The starting design is an antibody Fv, one heavy and one light chain, and it sits with both chains against a single face of its target. That target is an Activator of Hsp90 ATPase homologue 1/2-like C-terminal domain-containing protein from Alphaproteobacteria, possibly one domain of a longer chain. Everything I show, poses and binding verdicts alike, is computed; none of it has been measured.

Target: MSDLQLKRVFPVSPEKLFAWVTTPDKLLKWWGPEGVHIPEHNLNLSRTGPWYSIMQNRDGQRFHVSGQVTHVDGPISVGFTWAWHDEVGTRGAESHVTFTIAATEDGAMLLIDHRDLDGSDTAARHEQGWTSTLRKLEAQLAELT
Starting design: VH: EVQLVESGGGLIQPGGSLRLSCAASGLTLENKFLHWVRQAPGKGLEWVSVLMVLNFTDYADSVKGRFTISRNNSKNTLYLQMNSLRAEDTAIYYCARLKRFALQSWGQGTLVTVSS VL: DIQMTQSPSSVSASVGDRVTITCRASQGISNYLAWYQQKPGKAPQLLIYAASKLQSGVPPRFSGSGSGTDFTLTITSLQPEDFASYYCQQSYIVDRLTFGGGTKVEIK

Residues are numbered sequentially along each chain, not by an antibody scheme.

In the starting pose, the heavy chain covers the target's strands. Heavy F33, M52, V53, L54 and F56 pack over K7, V9, A102, T104, M109 and L111 of the target, while heavy R97 forms a salt bridge with target E105. Heavy F101 rests on target V9, P11 and L144. The light chain takes the other side: light D95 pairs with target K7, light Y92 meets target E138, and light Y32 lies against target P11, A142 and L144.

The first mutant carries heavy L to F at position 98, heavy K to W at 99, light Y to R at 32 and light I to V at 93. What this set does to binding is strengthen it, by prediction, so all four mutations enter the incumbent. Light 32 is in CDR-L1. Its tyrosine packed on P11, A142 and L144; the arginine instead forms a salt bridge with target E138 and hydrogen-bonds to the backbone of V9. A positive charge facing a glutamate plausibly helps. In CDR-H3, W99 now packs on target E105, which the lysine only grazed, and F98 stays peripheral. In CDR-L3, V93 still has only a glancing contact with target R8. The four arrive together, so none earns the credit alone.

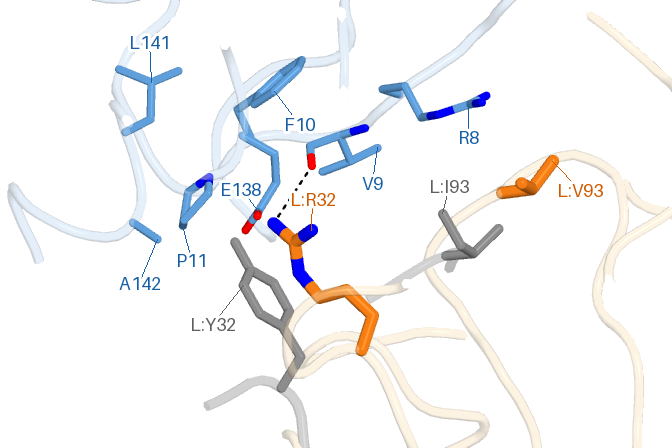
Light Y32R and I93V beside target R8, V9, P11 and E138, with old side chains in gray, new ones in orange and target residues in blue. The close-ups each come from a single predicted structure, whose polar contacts are dashed; some don't hold up in repeat predictions, and the text doesn't count them.

Next, a mutant with heavy R to E at 97, light Q to H at 27 and light R to N at 32. For the log: binder likely much looser than the incumbent, which stays as it was. Before the change, heavy R97 holds target E105 by a salt bridge, light Q27 hydrogen-bonds to target R135, and light R32 pairs with target E138. Afterwards the model offers no pose reliable enough to read. A likely contributor is heavy E97, which puts a negative charge where the target already has one.

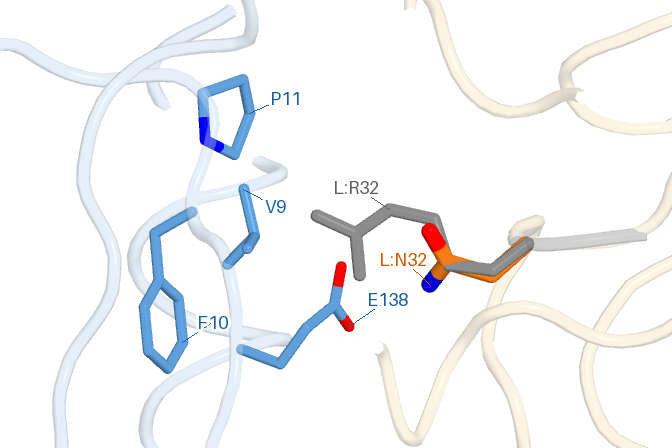
Light R32N, laid onto the earlier design's pose, near target V9, P11 and E138.

This mutant pairs light S to I at 30 with light D to F at 95. For binding to the target, the pair is predicted to be strongly harmful, and the incumbent stands. Light S30, in CDR-L1, hydrogen-bonds to target E138; light D95, in CDR-L3, makes a salt bridge with target K7. Both replacements are hydrophobic and can offer neither interaction through their side chains, which probably matters. The new contacts can't be trusted, and the two effects can't be separated.

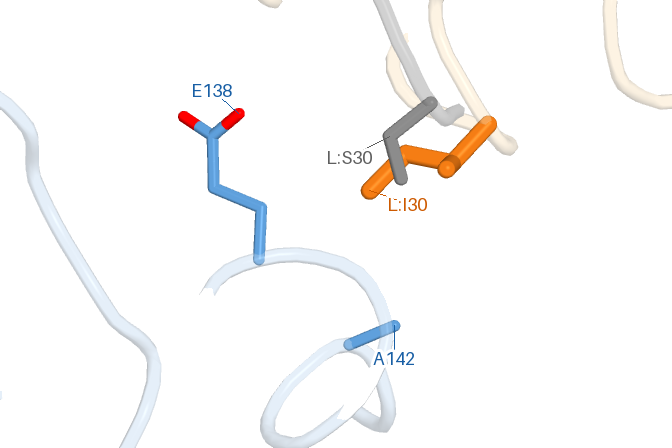
Light S30I near target E138 and A142.

Now heavy F to Y at 101 with light V to Y at 93. What these two do to binding is weaken it, and by a large predicted margin; the incumbent is kept. Heavy F101, in CDR-H3, packs on target V9, P11 and D106, and its backbone hydrogen-bonds to D106. The tyrosine keeps only the packing on D106. Light Y93 does gain packing on target R8, and light Y92 gains a hydrogen bond to E138, but light S30 loses its contacts with E138 and light R32 loses its salt bridge there. Perhaps tyrosine's added polar group suits the greasy V9 and P11 less well.

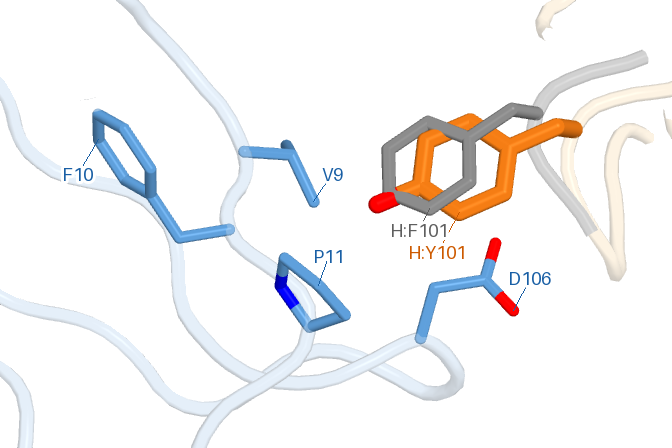
Heavy F101Y near target V9, P11 and D106.

Four mutations come next: heavy M to L at 52, heavy R to E at 97, light R to T at 32 and light V to G at 94. For the log: binder likely far looser than the incumbent, so nothing carries over. In the incumbent, heavy M52 packs on target K7, light V94 packs on K7 and V9, and the two arginines hold E105 and E138. No dependable pose emerges for the mutant. The reversed charge at heavy 97, facing E105, is again a reasonable suspect, though not an isolated one.

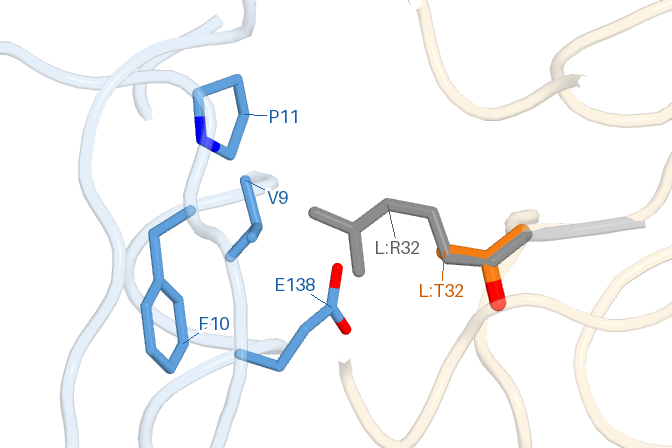
Light R32T, laid onto the earlier design's pose, near target V9, P11 and E138.

This mutant has heavy F to H at 101, light R to Y at 32, light Y to E at 92 and light V to W at 93. For binding to the target, the combination is predicted to be very harmful, and it is set aside. Yet it makes new contacts. Light E92 forms salt bridges with target R8 and R135, and light W93 packs on L6, K7, R8, T131 and L134. Against that, light Y32 gives up the salt bridge with E138, and heavy H101 keeps V9 but leaves P11 and D106. The contacts alone don't settle why the losses should outweigh the gains.

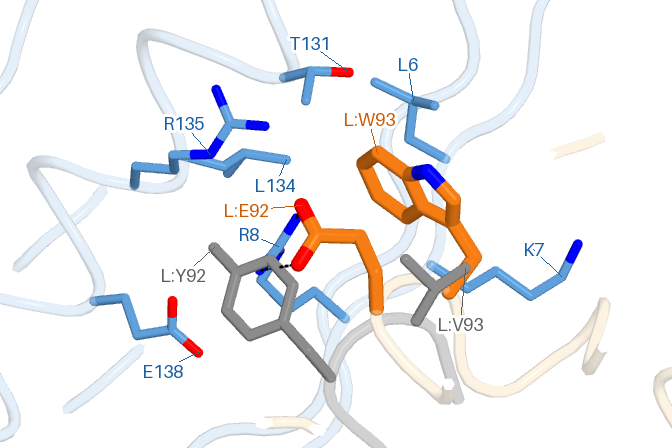
Light Y92E and V93W among target K7, R8, T131, L134, R135 and E138.

Next come heavy N to G at 55, heavy T to I at 57 and light Y to W at 92. What this trio does to binding is strengthen it, the model predicts, and it becomes the new incumbent. The two heavy positions, both in CDR-H2, have no steady contact with the target before or after. Light 92, in CDR-L3, changes visibly: the tyrosine packed on R8 and E138, while the tryptophan also reaches F10, L134 and R135. Its larger aromatic surface is the likeliest explanation, though the heavy-chain mutations came along and could contribute.

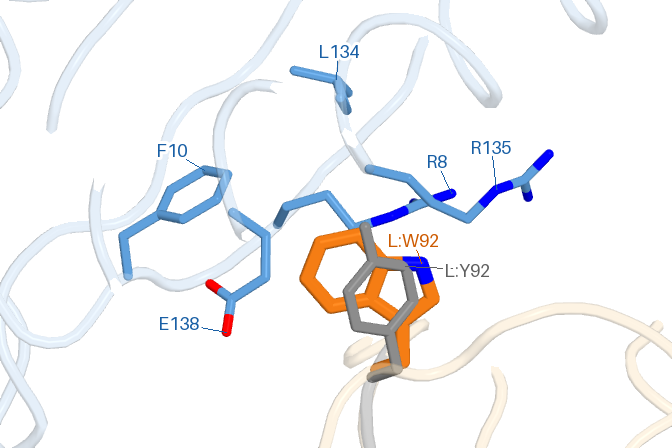
Light Y92W among target R8, F10, L134, R135 and E138.

Here we have heavy F to V at 56 and heavy R to L at 97. For the log: binder likely much looser than the incumbent, and the incumbent holds. Heavy F56, in CDR-H2, packs on target K7 and L111; the smaller valine keeps only K7. Heavy L97 finds no steady contact at all. Heavy K32 steps in with a salt bridge to E105, but heavy W99 stops packing there. An uncharged leucine can't replace arginine's pairing with E105, which may be part of the cost.

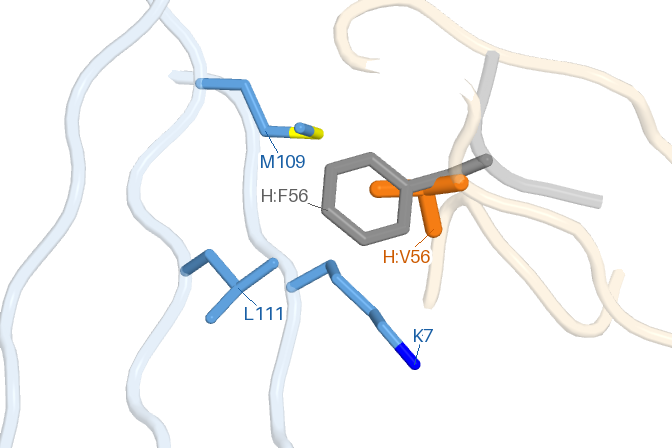
Heavy F56V near target K7, M109 and L111.

The following mutant combines heavy F to V at 33, heavy F to L at 56, light R to K at 32 and light D to Y at 95. For binding to the target, this set is predicted to be strongly harmful, and it goes no further. Heavy F33, in CDR-H1, had packed on V9, T104 and M109. The mutant's pose isn't reliable, so its contacts stay unknown. Lysine keeps the positive charge at light 32, but tyrosine at light 95 drops the negative charge facing target K7, a plausible liability.

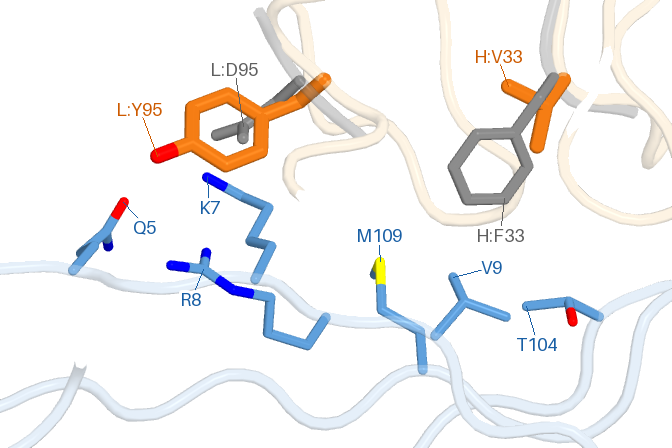
Light D95Y and heavy F33V, laid onto the earlier design's pose, near target K7, V9, T104 and M109.

Then heavy K to H at 32, light R to T at 32 and light V to Y at 93. What they do to binding is weaken it, with a large predicted drop, and the incumbent is unchanged. Heavy K32 packs on target E105, light R32 pairs with E138, and light V93 merely skims R8. With no convincing pose, we can't see what replaces them. Threonine carries no charge to offer E138, which probably counts against it.

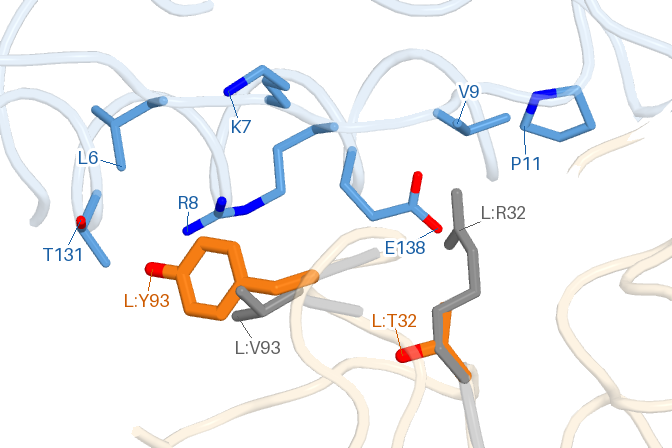
Light R32T and V93Y, laid onto the earlier design's pose, near target K7, R8, V9 and E138.

This one takes heavy V to H at 53, heavy F to W at 101, light W to Q at 92 and light D to W at 95. For the log: binder likely far looser than the incumbent, which remains in place. Heavy V53 packs on target T104 and M109, and light W92 spans R8, F10, L134, R135 and E138. The modelled pose is too uncertain to compare. Glutamine is smaller than tryptophan and not aromatic, so it probably can't cover the same patch, but three other mutations share the blame.

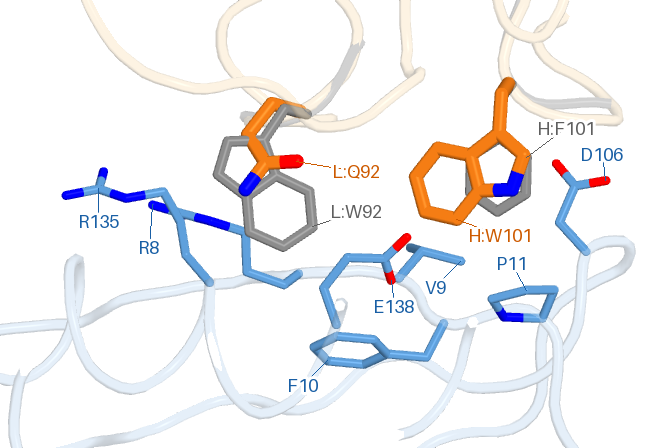
Heavy F101W and light W92Q, laid onto the earlier design's pose, near target R8, V9, P11, D106 and E138.

Next, heavy R to I at 97 with light G to D at 28. For binding to the target, the pair is predicted to be very harmful, and neither mutation is kept. Light D28, in CDR-L1, does gain a salt bridge and a backbone hydrogen bond with target R135, though it also sits near the like-charged target E34. Meanwhile heavy I97 has no steady contact, light Q27 loses its hydrogen bond to R135, and heavy F101 lets go of D106. Isoleucine's lack of charge opposite E105 may again hurt.

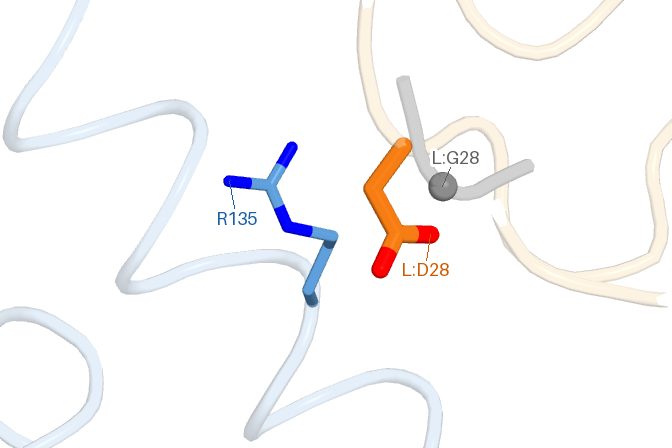
Light G28D beside target R135.

Now heavy V to L at 53, heavy F to Y at 56, heavy R to H at 100 and light D to E at 95. What this set does to binding is weaken it, by a large predicted margin, so the incumbent survives. Several of these swaps look mild, and glutamate even keeps the charge facing target K7. Heavy R100 touches D106 through its backbone, not its side chain. The pose is untrustworthy, and the contacts give no clear reason for the result.

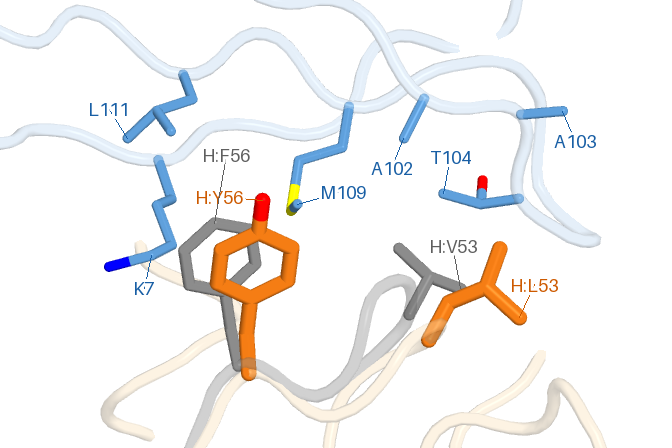
Heavy V53L and F56Y, laid onto the earlier design's pose, near target K7, T104, M109 and L111.

This mutant has heavy R to P at 100 and light R to I at 32. For the log: binder likely much looser than the incumbent, and both mutations are dropped. At stake are the backbone hydrogen bond from heavy 100 to target D106 and the light R32 contacts with V9 and E138. No solid pose is available afterwards. Isoleucine is uncharged, so it can't pair with E138, a probable part of the loss.

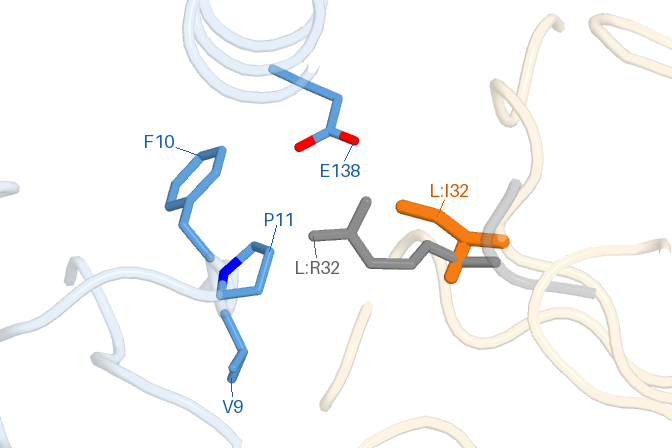
Light R32I, laid onto the earlier design's pose, near target V9, P11 and E138.

Next, heavy D to N at 58 and heavy Q to A at 104. For binding to the target, the pair is predicted to be beneficial, and it joins the incumbent. Neither position, one in CDR-H2 and the other in CDR-H3, has a steady target contact before or after. The only listed change is a loss: heavy F33 no longer packs on V9. The contacts don't explain this gain.

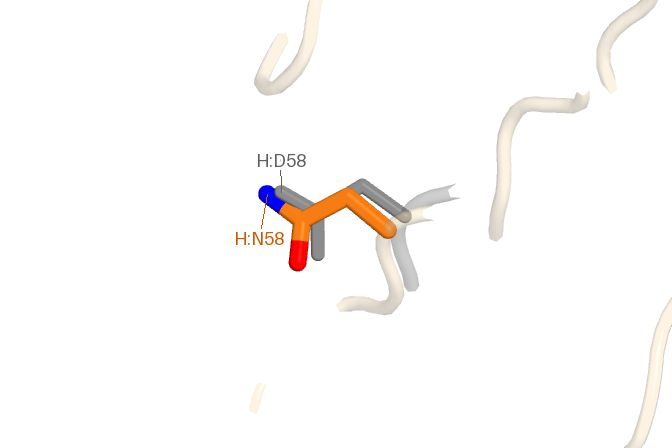
Heavy D58N, with no target residue close enough to be drawn.

That last mutant is the overall best, predicted to bind far more tightly than the starting design, with a confidently modelled interface.

Final design: VH: EVQLVESGGGLIQPGGSLRLSCAASGLTLENKFLHWVRQAPGKGLEWVSVLMVLGFINYADSVKGRFTISRNNSKNTLYLQMNSLRAEDTAIYYCARFWRFALASWGQGTLVTVSS VL: DIQMTQSPSSVSASVGDRVTITCRASQGISNRLAWYQQKPGKAPQLLIYAASKLQSGVPPRFSGSGSGTDFTLTITSLQPEDFASYYCQQSWVVDRLTFGGGTKVEIK

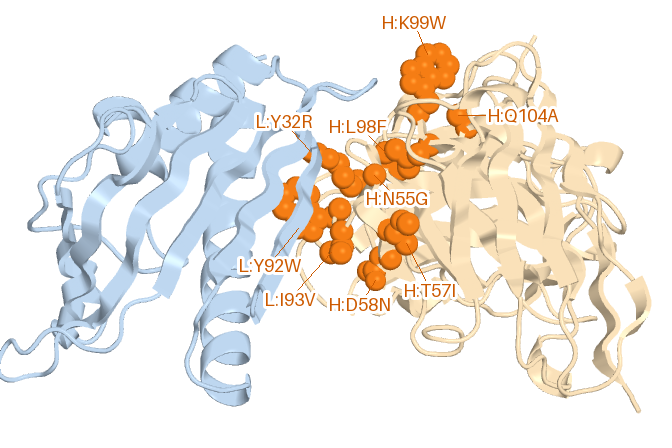
The whole final complex, target in pale blue and binder in pale orange, with side chains that differ from the start as orange spheres.

So what does this target want from a binder? The predictions favor matched charges around a greasy center. Heavy 97 wants a positive charge for target E105: glutamate, leucine and isoleucine all appear in much weaker mutants. Light 32 favors arginine, facing E138; asparagine, threonine, tyrosine, isoleucine and even lysine all fail in company. Light 95 favors aspartate against K7, and the combination with glutamate warns that charge alone may not be enough.

Between these sit the hydrophobic positions. Heavy F33, V53, F56 and F101 cover V9, P11, T104, M109 and L111, and no substitution tried there helps. Light 92 favors a broad aromatic, with tryptophan the best seen. Light 93 seems happy with a small valine: tyrosine and tryptophan win extra contacts, yet land only in losing mutants.

Avoid, then, reversing or removing those charges, trimming the aromatics, and judging a mutation by its new contacts alone. Keep some doubt, too. Every mutant here carries at least two mutations, so these are patterns across combinations, not verdicts on single residues.